Designing a minibinder for flagellar protein FlgN

Target, FlgN from an Armatimonadota bacterium: MKTLLALYEHLTELCQREAQLVAAEDLVGLDKLLDEKDCVLQNIISEQARIQATGERDGLDQVLRAAEAAAAAEEVAARGLRFNLDALRQRLRQAGEGRAVVRSYRPGGYSASRMDHYSA

Starting binder, 86 residues: MNLVIAFRIALQHFQILVLLIQVLVAVDEGISEEEKEAKKQALEEAIEDVLELLEEIPEDSRDSPEYEEMKAILKEKQEEFERVKN

Computed backbone of the complex, before any changes:
Amino acid sequence: MKTLLALYEHLTELCQREAQLVAAEDLVGLDKLLDEKDCVLQNIISEQARIQATGERDGLDQVLRAAEAAAAAEEVAARGLRFNLDALRQRLRQAGEGRAVVRSYRPGGYSASRMDHYSA
Amino acid sequence: MNLVIAFRIALQHFQILVLLIQVLVAVDEGISEEEKEAKKQALEEAIEDVLELLEEIPEDSRDSPEYEEMKAILKEKQEEFERVKN
């Protein structure tokens, strides 16, 4: 149970940094941080499955509180993301991007080229 | 905002909620039905956000390996969601 608790504490720290990077629109920092979160999440998935298989219950209430803290920190990041997406959608609507769609939807380059030079 | 990064954030949010619900179910005693339902609603909203982001990808970009991977991950998480709902 101590390993799982430490993993959730690490996840909370990453989620707090994520929220800051989302607010700053730091795509390079986000790309790197999301790789770290993937790693921590895979470790949490494995450790929770192991504990579930053993039926261990000692300290599970502490883990619940840690998981809730991580979810709360992630919620802040998710709200920031939604704000950024809504702002982007509004800018595209105002700019009349229907006429600029060719630039935005150019074959072969759309998903890769617009912010891709550094994967961020 | 990069849509791939947005997709990854939404997916990780969903995963965190799945993990939280798994712990919540394991503790179960003393957790109100209202709290459990709120968590399930949040989970459903998170998976819907992922779906919405995937739908925003232009059709001419949907033959990329990156899109196919995101689709496969989403399918896997939808199956996980159905298991958690029970």

The site is largely helical. It combines nonpolar target residues such as L34, I45, L64 and L81 with acidic ones (D31, D35, D38, E68) and basic ones (K37, R57, R82, R89). The binder's first helix lies along this surface, and a loop leads to its second helix.

All structures and binding effects here are computed, and none has been tested by experiment. Each mutant is made from and compared with the working design, the best so far, which at first is the starting binder.

1. What happens with Q15S and L20E in the first helix, plus P58A in the second? Prediction: Binding stays about the same, and the mutations are not kept. Serine 15 gives up glutamine's contact with target I45. Glutamate 20 still rests against target A67 and E68, though it brings a like charge near the latter. Neither residue at binder position 58 holds a contact.

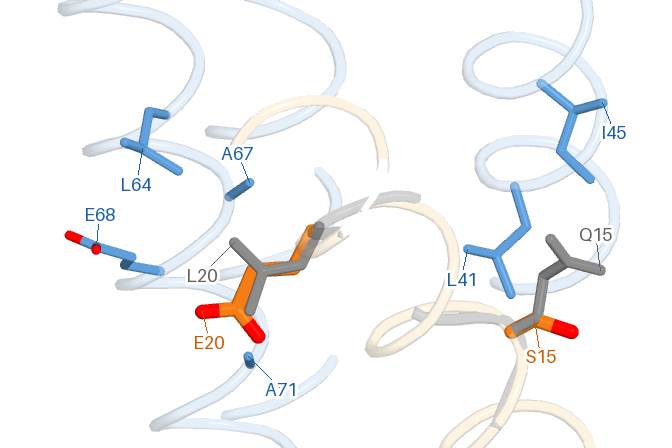
L20E and Q15S near target I45, A67 and E68, with old side chains in gray, new ones in orange and target residues in blue. Dashes in these pictures mark polar contacts in a single prediction; the text follows the consensus of the predictions, so the two can differ.

2. What does H13Q do in the first helix? Prediction: It leaves binding essentially unchanged and is set aside. Histidine touches target E74 and A78, while glutamine touches only E74, so the contact with A78 appears dispensable.

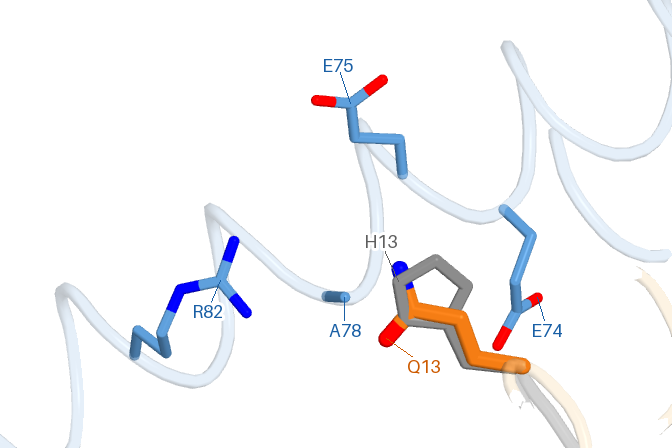
H13Q with target E74, E75, A78 and R82.

3. How does E44L, in the second helix, affect binding? Prediction: It boosts binding greatly, and this mutant becomes the working design. Neither side chain has a steady target contact, so the effect is presumably indirect. Elsewhere, binder D28 forms a salt bridge with target R57, and binder K39 with target E68. Binder L53 settles against target R82, which loses its bridge to binder D49.

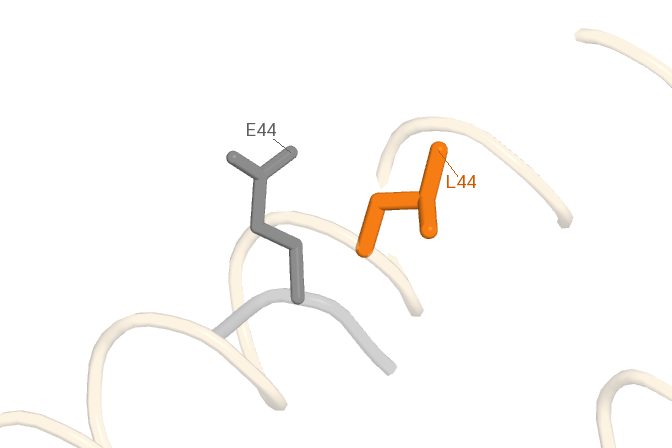
E44L, with no target residue close enough to be drawn.

4. What comes of I9G, Q15R and Q22K, all in the first helix? Prediction: Binding is sharply diminished, and the working design stands. Glycine loses isoleucine's contacts with target E18, L34 and L81. The binder adopts a different pose, with arginine 15 moving from target I45 to L34 and D35, and lysine 22 from target Q48 to L27 and D31. The new salt bridges evidently do not compensate, though no single mutation can be blamed.

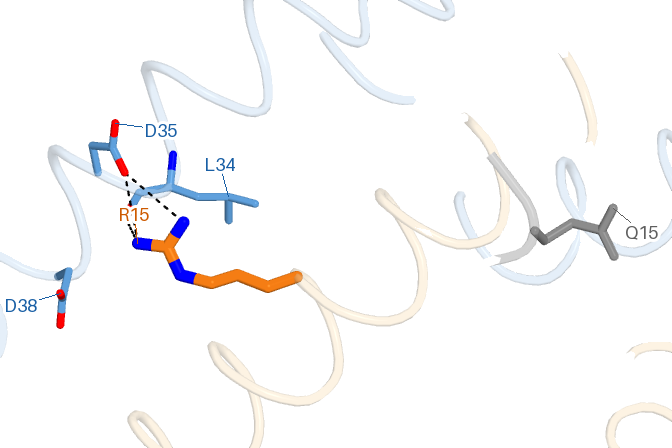
Q15R with target L34, D35 and D38.

5. What about R8E and Q12H in the first helix, with D28F in the loop? Prediction: The combination diminishes binding severely and is dropped. The model cannot place this mutant reliably, so its contacts are unknown. In the working design, binder R8 pairs with target D31, D35 and D38, binder Q12 hydrogen-bonds to target K37 and D38, and binder D28 pairs with target R57. Glutamate at position 8 would plausibly be repelled by those aspartates, but the other mutations may matter too.

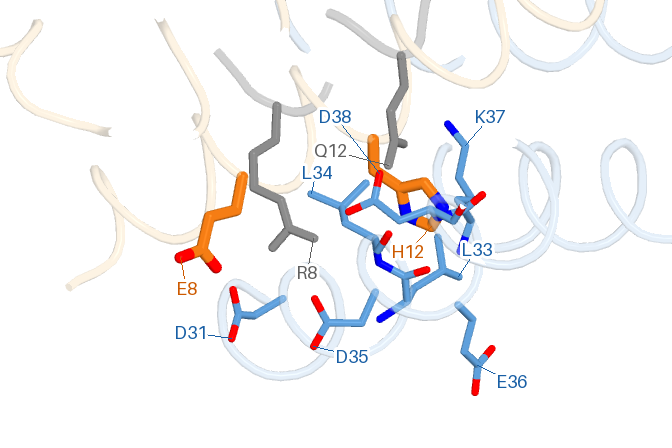
Q12H and R8E overlaid on the working design's pose, with target D31, L34, D35, K37 and D38.

6. How does the binder fare with R8F, Q12K and L24Y in the first helix? Prediction: Binding falls steeply, so none is retained. The pose changes, and phenylalanine 8 finds no lasting contact. Lysine 12 leaves target K37 and D38 to pair with D31 and D35, former partners of binder R8, while tyrosine 24 meets target A71 instead of L64. Supplying positive charge from another position does not seem to preserve the original arrangement.

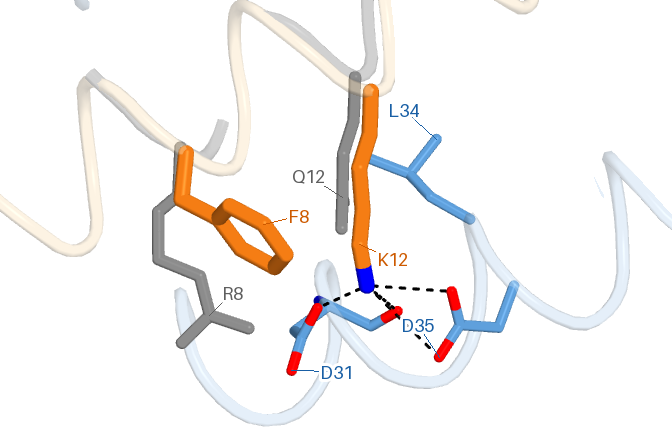
Q12K and R8F with target D31, L34 and D35.

7. What is the effect of the loop mutation D28N? Prediction: Binding is greatly diminished, and aspartate stays. Asparagine is similar in size but uncharged, and it loses the salt bridge to target R57. Binder K39 also parts from target E68, and binder D49 replaces L53 at target R82. The loop's charge may therefore help seat the second helix.

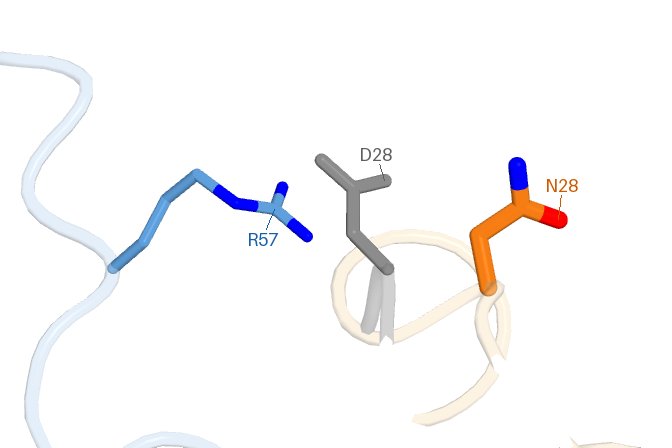
D28N with target R57.

8. What if D28N comes with E29S in the loop and Q15T in the first helix? Prediction: This mutant diminishes binding by a wide margin and is discarded. Threonine 15 only grazes target L41 and I45, and binder position 29 has no stable contact before or after. Asparagine 28 again lets go of target R57, and binder L53 leaves target R82. Given mutant 7, D28N could be enough to explain the drop.

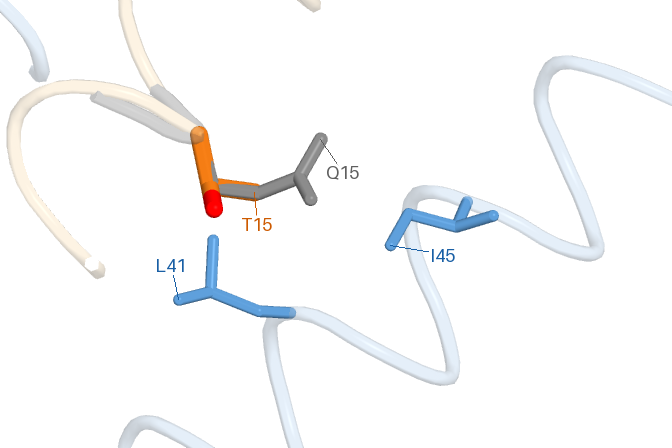
Q15T with target L41 and I45.

9. What does I9F do in the first helix? Prediction: A large loss of binding follows, and the working design keeps isoleucine. The ring retains contact with target E18, L34 and L81 and adds E74, A77 and A78. However, binder D28, K39 and L53 lose their links to target R57, E68 and R82, respectively. The extra bulk may disturb the fit farther away.

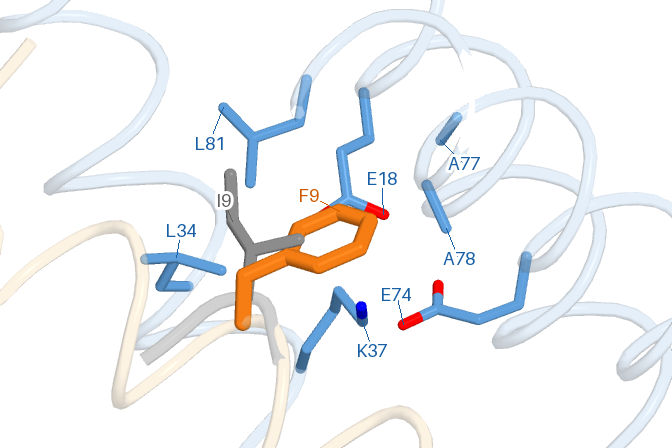
I9F with target E18, L34, E74, A77, A78 and L81.

10. And L20F, farther along that helix? Prediction: It strongly diminishes binding and is not adopted. Phenylalanine adds target L64 to leucine's contacts with A67 and E68, yet the links made by binder D28, K39 and L53 disappear. Since glutamate was tolerated here in mutant 1, on an earlier design, ring size may be more troublesome than polarity.

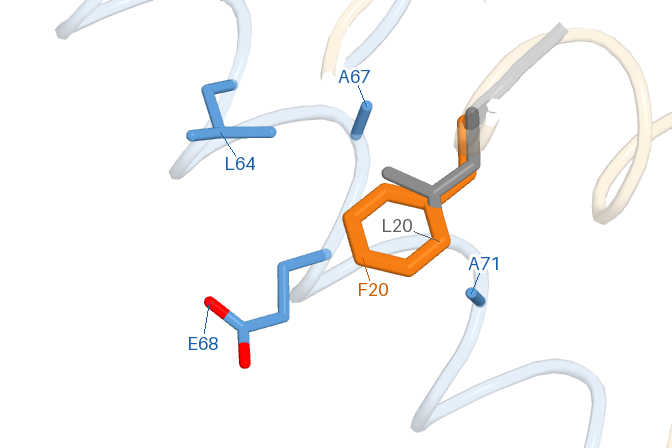
L20F with target L64, A67, E68 and A71.

11. What follows from L53F in the second helix? Prediction: Binding gets a boost, making this the working design. Leucine reaches only target R82, whereas phenylalanine also lies against L81 and L85. The larger ring probably covers this nonpolar patch better. Binder D60 gains a salt bridge to target R89 as well.

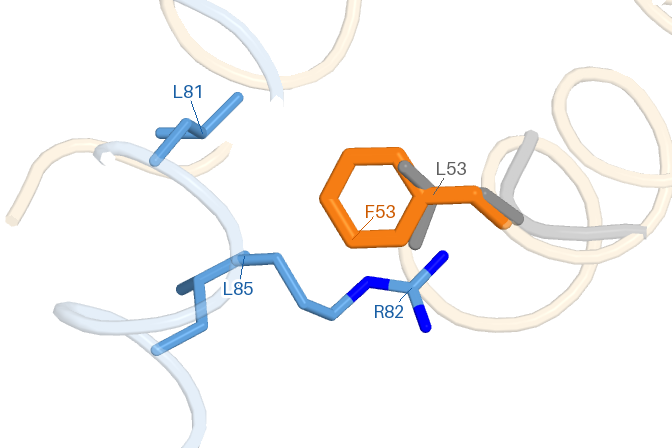
L53F with target L81, R82 and L85.

12. How does A38E in the second helix turn out? Prediction: It diminishes binding heavily and is left behind. Neither residue holds a target contact, so the cause is uncertain. Neighboring binder K39 loses its bridge to target E68, which now lies near the like-charged binder E35. Binder F53 loses target R82 and binder D60 loses target R89, despite new bridges from binder D49 and E52 to target R82. Added negative charge may unsettle this helix's placement.

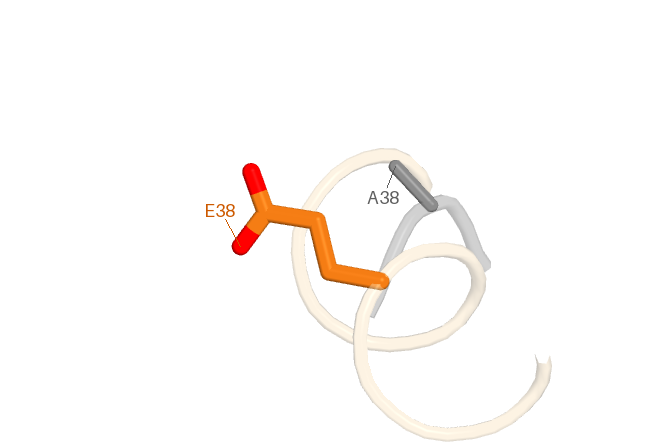
A38E, with no target residue near enough to show.

13. What does Q15G do in the first helix? Prediction: Binding holds about level, and the working design is unchanged. Removing the side chain removes its contact with target I45. As with serine in mutant 1, that contact seems to contribute little.

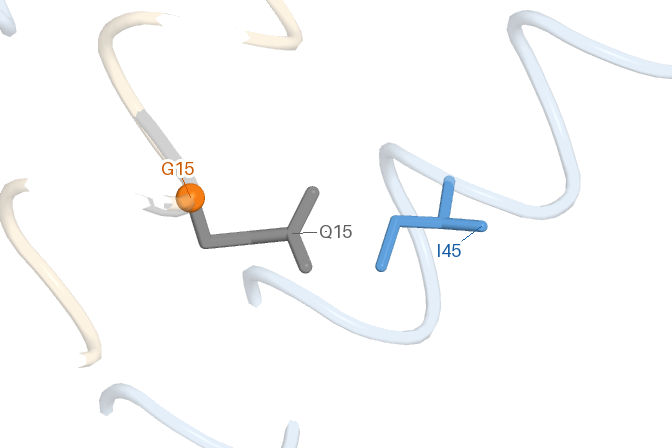
Q15G with target I45.

14. What happens with R8F alone? Prediction: It diminishes binding, so arginine remains. Phenylalanine cannot form the salt bridges to target D31, D35 and D38, and it only brushes L34. The pose shifts, costing binder Q12 its hydrogen bond to target D38 and binder K39 and D60 their salt bridges. This supports a preference for positive charge at position 8.

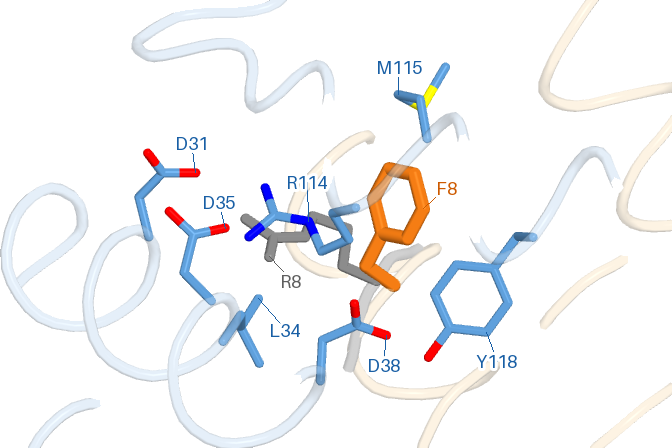
R8F with target D31, L34, D35 and D38.

15. What results from H13Q and A26S in the first helix, with P58V in the second? Prediction: Together they boost binding, and all three enter the working design. Glutamine 13 touches target E74 as histidine did. Serine 26 makes a backbone hydrogen bond to target R57, which alanine only skimmed, although alanine made such a bond in the starting binder. Valine 58, like proline, has no steady contact but may suit a helix better. H13Q alone was neutral on an earlier design, and the credit here cannot be assigned.

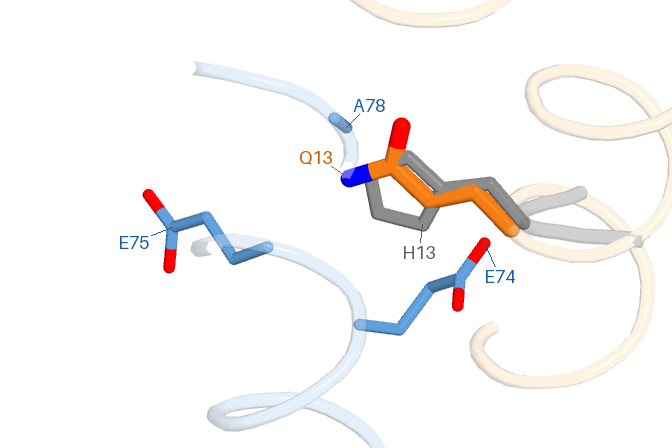
H13Q with target E74, E75 and A78.

16. What about Q12R in the first helix, E29H in the loop and D49E in the second helix? Prediction: Binding drops dramatically, and the mutant is passed over. In an altered pose, arginine 12 abandons target K37 and D38 for D31 and D35. Histidine 29 meets target L60, and glutamate 49 pairs with target R82. The resemblance to lysine 12 in mutant 6 suggests that positive charge here pulls the helix out of place, though neither mutation is tested alone.

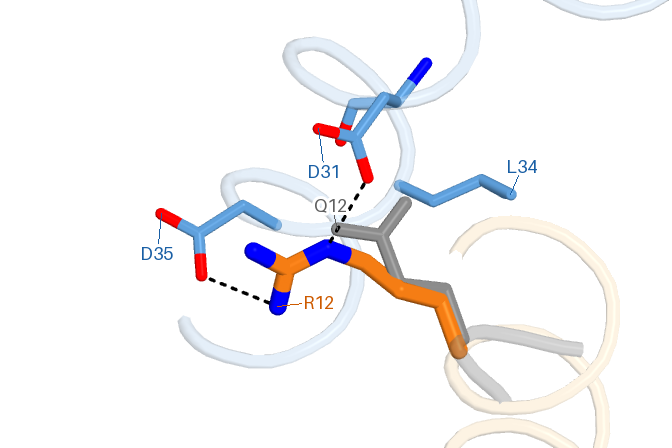
Q12R with target D31, L34 and D35.

17. What does I9F do in the current working design? Prediction: Binding is little changed, and the mutation is not carried forward. The ring reaches the same target residues as in mutant 9, but this time the salt bridges elsewhere are not lost. Binder Q13 gains a hydrogen bond to target E75, while binder A6 loses target L81. The mutations adopted since then may help accommodate the ring.

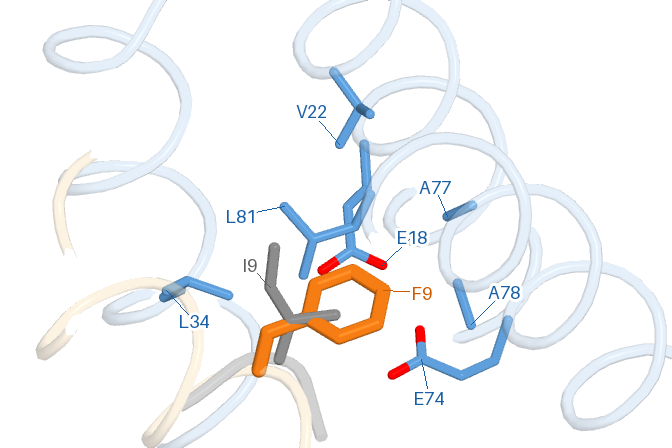
I9F with target E18, L34, E74, A77, A78 and L81.

The best design overall is mutant 15, which carries H13Q, A26S, E44L, L53F and P58V. It is predicted to bind far better than the starting binder, with a confidently modeled interface.

Final binder: MNLVIAFRIALQQFQILVLLIQVLVSVDEGISEEEKEAKKQALLEAIEDVLEFLEEIVEDSRDSPEYEEMKAILKEKQEEFERVKN

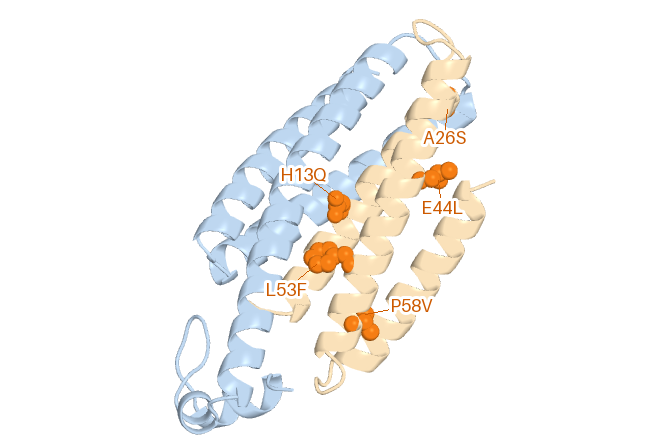
The final complex, with the target in pale blue, the binder in pale orange and side chains that differ from the start as orange spheres.

What does this target want from a binder? The predictions favor a first helix with arginine at position 8, facing target D31, D35 and D38, and neutral glutamine at 12, hydrogen-bonding to target K37 and D38. Aliphatic side chains line the rest of the modeled interface: binder I5, I9, I16, L19, L20, V23, L24 and V27, several of them never varied. Position 15 tolerates small residues, and 13 accepts histidine or glutamine.

In the second helix, the predictions favor phenylalanine at 53 against target L81, R82 and L85, and leucine at 44 despite its lack of direct contact. Binder K39 complements target E68, while binder E56 and D60 complement target R89. Aspartate at 28 is also favored, although its bridge to target R57 is not among the final design's contacts.

The predictions argue against removing the charge at binder positions 8 or 28, placing glutamate at 38 or phenylalanine at 20, and, less certainly, putting a positive residue at 12. Phenylalanine at 9 is at best neutral. Extra local contacts are no sure gain when they come at the expense of the fit elsewhere.